# Side-chain replacements in a minibinder against ENY2

The starting design is an 86-residue minibinder that lays three helices against a largely helical target, the transcription and mRNA export factor ENY2. Every structure and binding outcome here is computed, and none has been measured.

Target sequence: MLHFIYETHCLCFFFFFFLRLKELLRAKLIECGWRDQVKALCKEVIKEKGLENVTVEDLVAGVTPKGRALVPDSVKKELLQRIKAFLSQHST

Starting binder: MSKKELRKKLVKETAKKFDAPINEAGKEGLEALYEMYHTGDVVEKLLKRKLKKAESEEMKELISLHIEVVKEVKKKILNKMKEVAQ

Predicted complex (target, then binder):
Amino acid sequence: MLHFIYETHCLCFFFFFFLRLKELLRAKLIECGWRDQVKALCKEVIKEKGLENVTVEDLVAGVTPKGRALVPDSVKKELLQRIKAFLSQHST
Amino acid sequence: MSKKELRKKLVKETAKKFDAPINEAGKEGLEALYEMYHTGDVVEKLLKRKLKKAESEEMKELISLHIEVVKEVKKKILNKMKEVAQ
Repeated sequence: MLHFIYETHCLCFFFFFFLRLKELLRAKLIECGWRDQVKALCKEVIKEKGLENVTVEDLVAGVTPKGRALVPDSVKKELLQRIKAFLSQHST
Repeated sequence: MSKKELRKKLVKETAKKFDAPINEAGKEGLEALYEMYHTGDVVEKLLKRKLKKAESEEMKELISLHIEVVKEVKKKILNKMKEVAQ
């Protein structure tokens, strides 16, 4: 029970932490042209499925694995370190 | 209330905080929504990596709880994208 109170406290800060990670990731991905590459992947999915047949789920499913692979390893390492620090401030 | 029920409630309440920024991203369009969804996807995969390396049950439970929140947030964003795309 006491660690549920502790977990509740940790989750209160996760909202703000996530939004900060979103802005950091956006800044890093602009530098590497991620948005243009994602748009190109969307066009490929649309070409494969046909514009009249494609759904948002198709676009997300077709783009997300490759979009994740486009994130530079240095950015992933920085994000992982920030996640580690966030989790550590809520452990003993 | 059971431990499982308390955890589900915490996940839903935490994810609900994201409704406002998801709605704001929806007003900007599908690109803004997908940027947030992509953030969620990257964070989820990194949290799963941390879960594999976690050494205490308390840390495993904490990480798992955050993964469940991110999954719920991703679902909310996808639903908003479907709404905007109509």

The binder's first helix lies along the target's T8, L11, F15 and F18. Its second helix runs across the target's L25, W34, V60 and L80, with salt bridges to target R26, R35, K39 and R68. The third helix touches the target's C10, L11, F14 and L87, and reaches V56 and E57 at its far end.

Each step makes one replacement in the binder and is compared with the current lead, initially the starting design.

## Step 1: V to M at position 42

Predicted binding is much weaker. The binder's V42, in helix 2, rests against the target's L25, whereas the methionine variant cannot be placed reliably on the target at all. A plausible reading is that this space suits a short, branched side chain and cannot take a longer one.

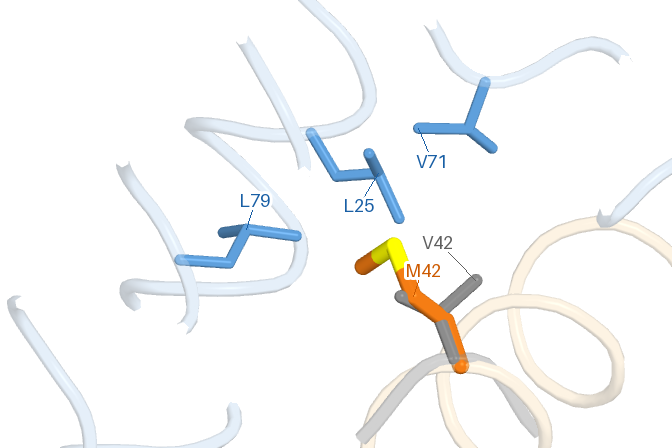
V to M at position 42, overlaid on the lead's pose near target L25, V71 and L79, with the old side chain gray, the new one orange and target residues blue. In every panel, a dashed line is a polar contact in that particular model; the text follows the consensus of the predictions, so the two can differ.

## Step 2: V to F at position 70

This variant ranks far lower. The binder's V70, in helix 3, sits against the ring of target F14. Phenylalanine could in principle add aromatic contact, but no dependable complex emerges, which suggests there is too little room for another ring.

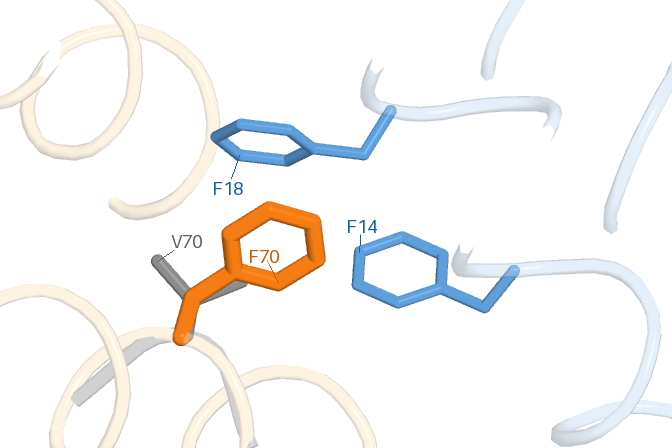
V to F at position 70, overlaid on the lead's pose beside target F14 and F18.

## Step 3: E to N at position 35

The replacement is predicted to be severely damaging. From helix 2, the binder's E35 forms salt bridges with the target's R26 and R35. Asparagine is shorter and neutral, so it cannot balance those arginines. That loss is the likely reason the variant has no well-defined binding mode.

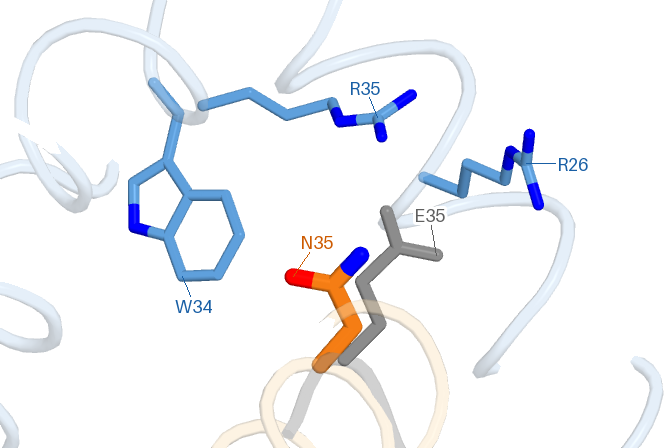
E to N at position 35, overlaid on the lead's pose with target R26, W34 and R35.

## Step 4: D to M at position 41

Predicted affinity is far lower. The binder's D41, also in helix 2, touches target T64 and R68 and forms a salt bridge with the arginine. Methionine keeps the T64 contact but lets go of R68. Elsewhere, binder K45 loses contact with R68, and binder M81 with target V60. The acid may be doing double duty, holding R68 while offsetting the repulsion between that arginine and K45.

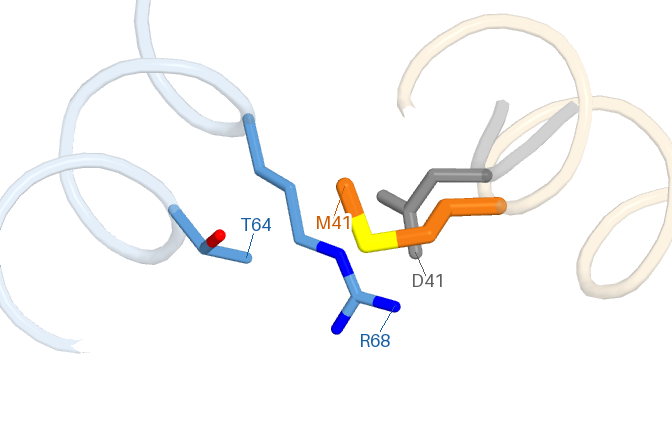
D to M at position 41, shown with target T64 and R68.

## Step 5: K to I at position 17

This change is predicted to diminish binding sharply. The binder's K17, in helix 1, lies against target F15. Isoleucine looks like a natural partner for an aromatic ring, yet the variant finds no convincing position on the target. Lysine may fit because its flexible carbon chain can cover the ring while its charge stays in water, though the contacts alone do not settle this.

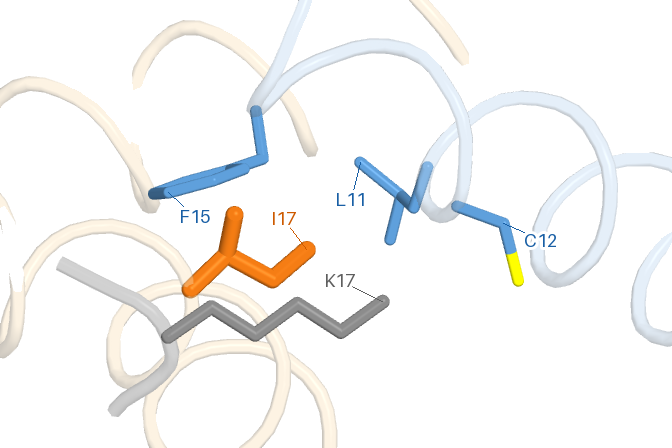
K to I at position 17, overlaid on the lead's pose near target L11, C12 and F15.

## Step 6: L to I at position 46

The isoleucine variant ranks much lower. The binder's L46, in helix 2, nestles among target L79, L80 and I83, and after the replacement the complex is no longer modelled with confidence. The two side chains are equal in size, so shape is the probable cause. Isoleucine branches next to the backbone, which changes its reach and makes it somewhat less comfortable in a helix.

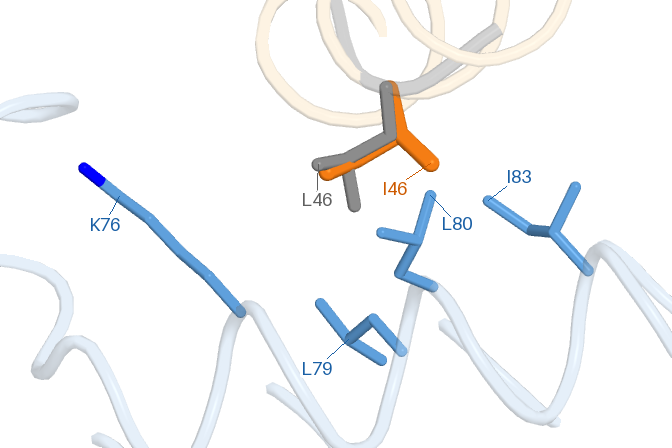
L to I at position 46, overlaid on the lead's pose among target K76, L79, L80 and I83.

## Step 7: D to F at position 41

Predicted binding is again much weaker. An uncharged ring takes the place of the aspartate that meets target T64 and R68, and no reliable bound arrangement results. Bulk may contribute, but what phenylalanine shares with the earlier methionine is that neither can form the salt bridge.

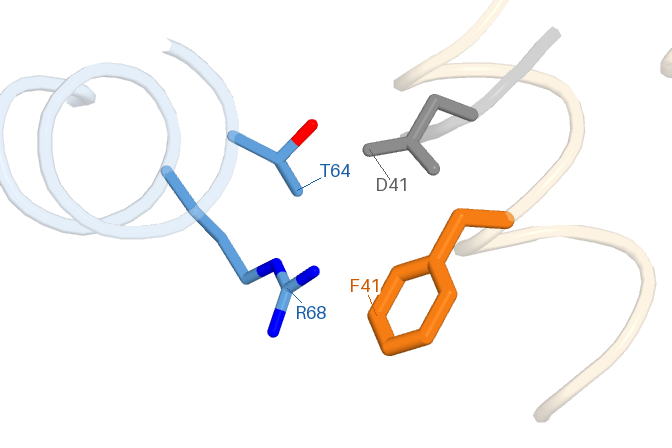
D to F at position 41, next to target T64 and R68.

## Step 8: D to S at position 41

Serine is also predicted to be highly damaging, and it leaves the binder's placement uncertain. Because it is small and polar, crowding cannot easily be blamed. With flexible, aromatic and small neutral residues all faring badly, the simplest inference is that this position needs its negative charge opposite target R68. The starting design remains the current lead.

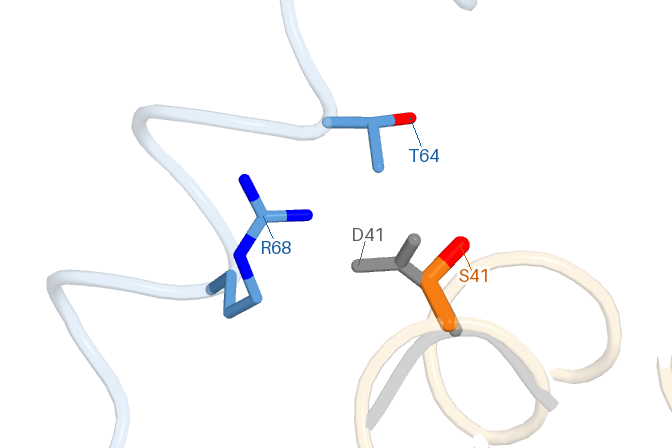
D to S at position 41, overlaid on the lead's pose by target T64 and R68.

## Step 9: E to Q at position 58

This replacement is predicted to boost binding. The binder's E58, in helix 3, has no consistent target contact, while glutamine settles against target H3. Binder M36 also picks up target F18, and binder L62 picks up target S91. A neutral amide of similar size probably pays less than a charged acid for leaving water at this edge of the interface. The variant becomes the current lead, and Q58 is carried forward.

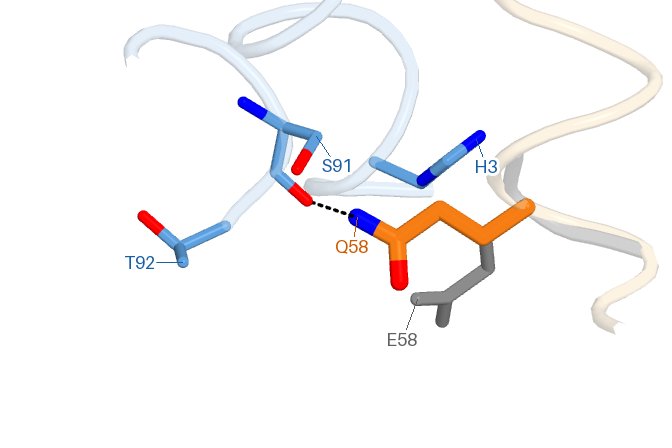
E to Q at position 58, with target H3, S91 and T92.

## Step 10: H to N at position 66

The change is predicted to be tolerated, with no clear gain or loss. In helix 3, the binder's H66 touches target C10, L11, F14 and F86, and the smaller asparagine keeps only F14. The binder's F18 gains contact with target F14, while binder M36 loses target F18. Histidine's wider reach apparently adds little, perhaps because a polar ring is an imperfect match for this hydrophobic patch. The current lead keeps H66.

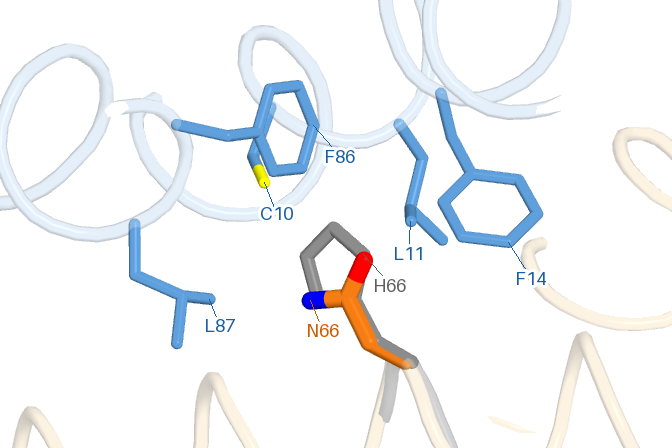
H to N at position 66, among target C10, L11, F14, F86 and L87.

## Step 11: T to Y at position 39

Predicted affinity is much lower. The binder's T39, in helix 2, fits against target F18 and K22, and with tyrosine there is no trustworthy model of the complex. As at positions 42 and 70, a compact side chain seems to occupy a space too tight for a larger one.

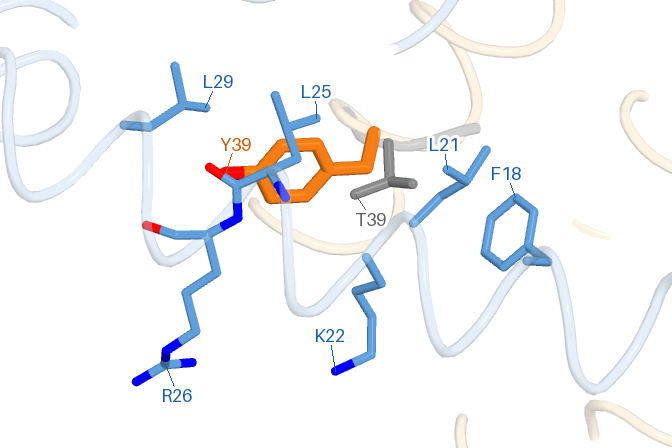
T to Y at position 39, overlaid on the lead's pose near target F18, L21, K22, L25, R26 and L29.

## Step 12: T to Q at position 14

The glutamine variant ranks far below the current lead. The binder's T14, in helix 1, leans on target L11, and replacing it leaves the binding mode unresolved. Threonine offers a methyl group close to the backbone, whereas glutamine may push a longer, polar side chain into a close hydrophobic contact.

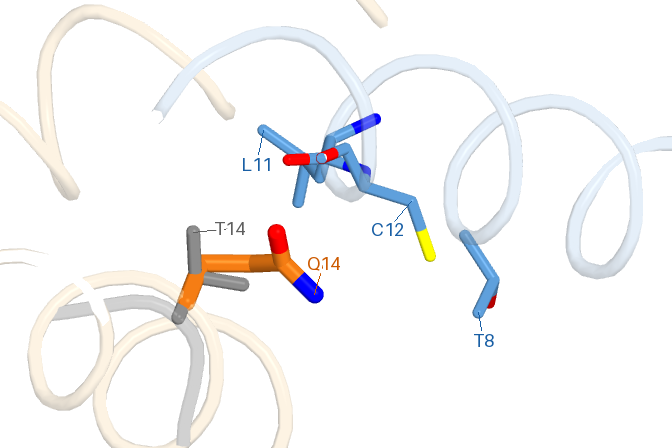
T to Q at position 14, overlaid on the lead's pose beside target T8, L11 and C12.

## Step 13: H to F at position 38

Predicted binding is stronger. The binder's H38, in helix 2, touches only target W34. Phenylalanine keeps that contact and also reaches target L25, L29, T64, G67, R68 and V71, although binder Y34 loses its contact with target V38. These residues outline a largely nonpolar pocket, which a slightly larger, hydrophobic ring probably fills better than histidine. This variant, carrying both F38 and Q58, becomes the current lead.

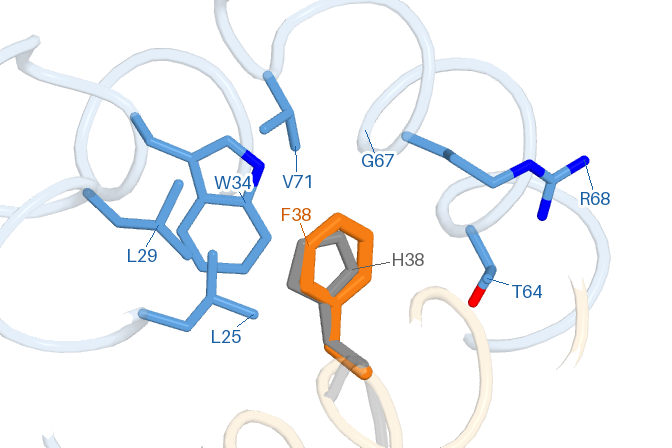
H to F at position 38, surrounded by target L25, L29, W34, T64, G67, R68 and V71.

## Step 14: I to F at position 63

This variant ranks lower. In helix 3, the binder's I63 contacts target L87, and phenylalanine finds no additional partner. Binder H66 trades target F86 for L87, and binder M36 loses target F18. The ring seems to unsettle the surrounding packing without adding anything of its own, so I63 stays.

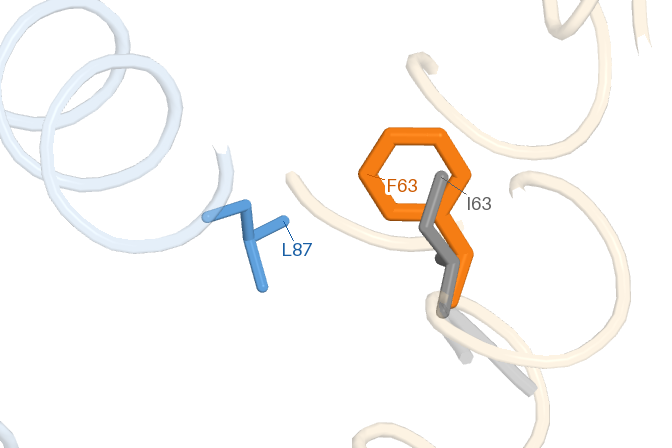
I to F at position 63, against target L87.

## Step 15: R to Q at position 49

Predicted affinity is essentially unchanged. The binder's R49, in helix 2, only grazes target L80 in the current lead. Glutamine makes no lasting target contact, and binder K50 also slips away from L80. These peripheral contacts appear to contribute little, and the replacement is not carried forward.

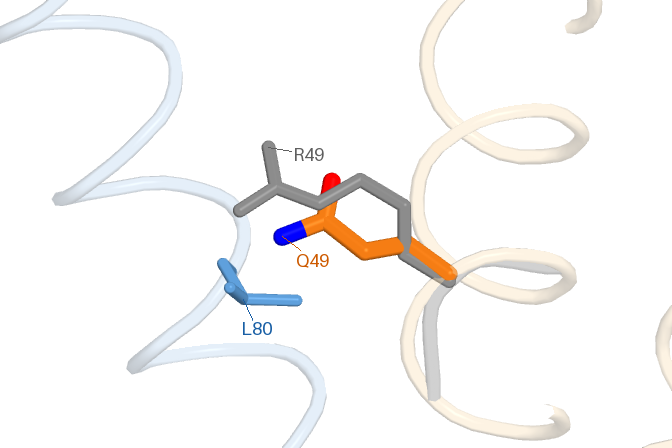
R to Q at position 49, near target L80.

## Step 16: G to A at position 40

Alanine is predicted to be tolerated, ranking about level with the current lead. The binder's G40, in helix 2, just brushes target F18, and the added methyl group makes proper contact with the ring. Alanine also generally favors helices, but any benefit is too small to show here, so glycine stays.

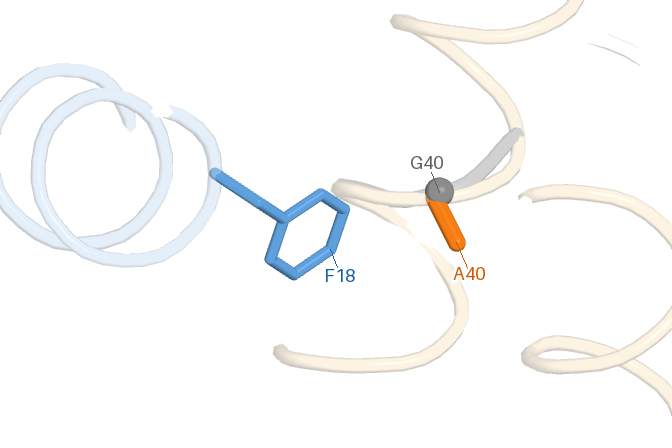
G to A at position 40, beside target F18.

## Step 17: M to F at position 36

Predicted binding stays about the same. Both methionine and phenylalanine at this helix 2 position touch target F18 and K22. Elsewhere, binder Y34 regains target V38, binder E35 touches target W34, and binder V43 reaches target F18. The site evidently has room for a ring, but the extra contacts do not lift the ranking, and M36 is kept.

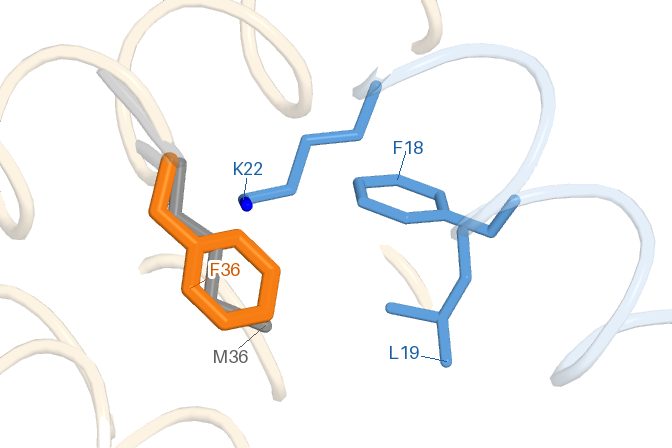
M to F at position 36, with target F18, L19 and K22.

## The final design

The best design is the one from step 13, with E to Q at position 58 and H to F at position 38. It ranks higher than the starting design, and its interface is predicted with confidence.

Final binder: MSKKELRKKLVKETAKKFDAPINEAGKEGLEALYEMYFTGDVVEKLLKRKLKKAESEQMKELISLHIEVVKEVKKKILNKMKEVAQ

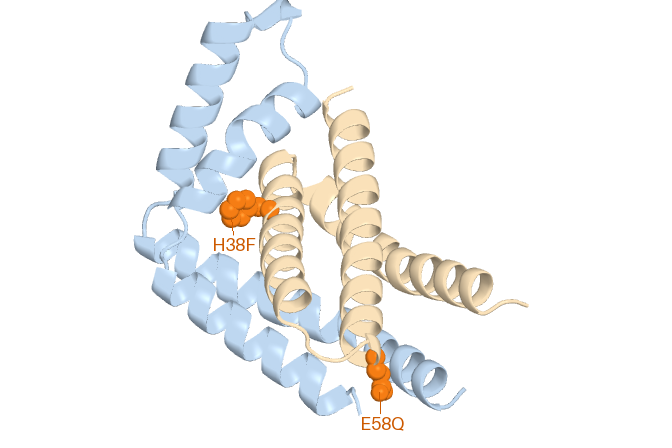
The whole final complex, with the target pale blue, the binder pale orange and the side chains that differ from the start as orange spheres.

## What this target wants from a binder

The predictions favor a binder whose second helix combines close hydrophobic packing with well-placed acids. Position 38 does best with phenylalanine in the pocket around target L25, L29, W34 and V71, and position 46 with leucine against target L79, L80 and I83. Binder E35 should stay opposite target R26 and R35, and binder D41 opposite R68. Every neutral residue tried at those acidic positions is predicted to diminish binding greatly.

Compact side chains are favored at the apparently tight spots: binder T14 against target L11, T39 against F18 and K22, V42 against L25, and V70 against F14. The binder's K17 is preferred to isoleucine beside target F15, and its I63 to phenylalanine beside target L87. At position 58, neutral glutamine near target H3 ranks higher than glutamate. Binder positions 36, 40, 49 and 66 accept the replacements tried without a predicted gain.

The predictions argue against removing the acids that face the target's arginines, enlarging side chains that already fit closely, and assuming that leucine and isoleucine are interchangeable. Added hydrophobic bulk is predicted to be advantageous only where it fills an underused pocket, as at position 38.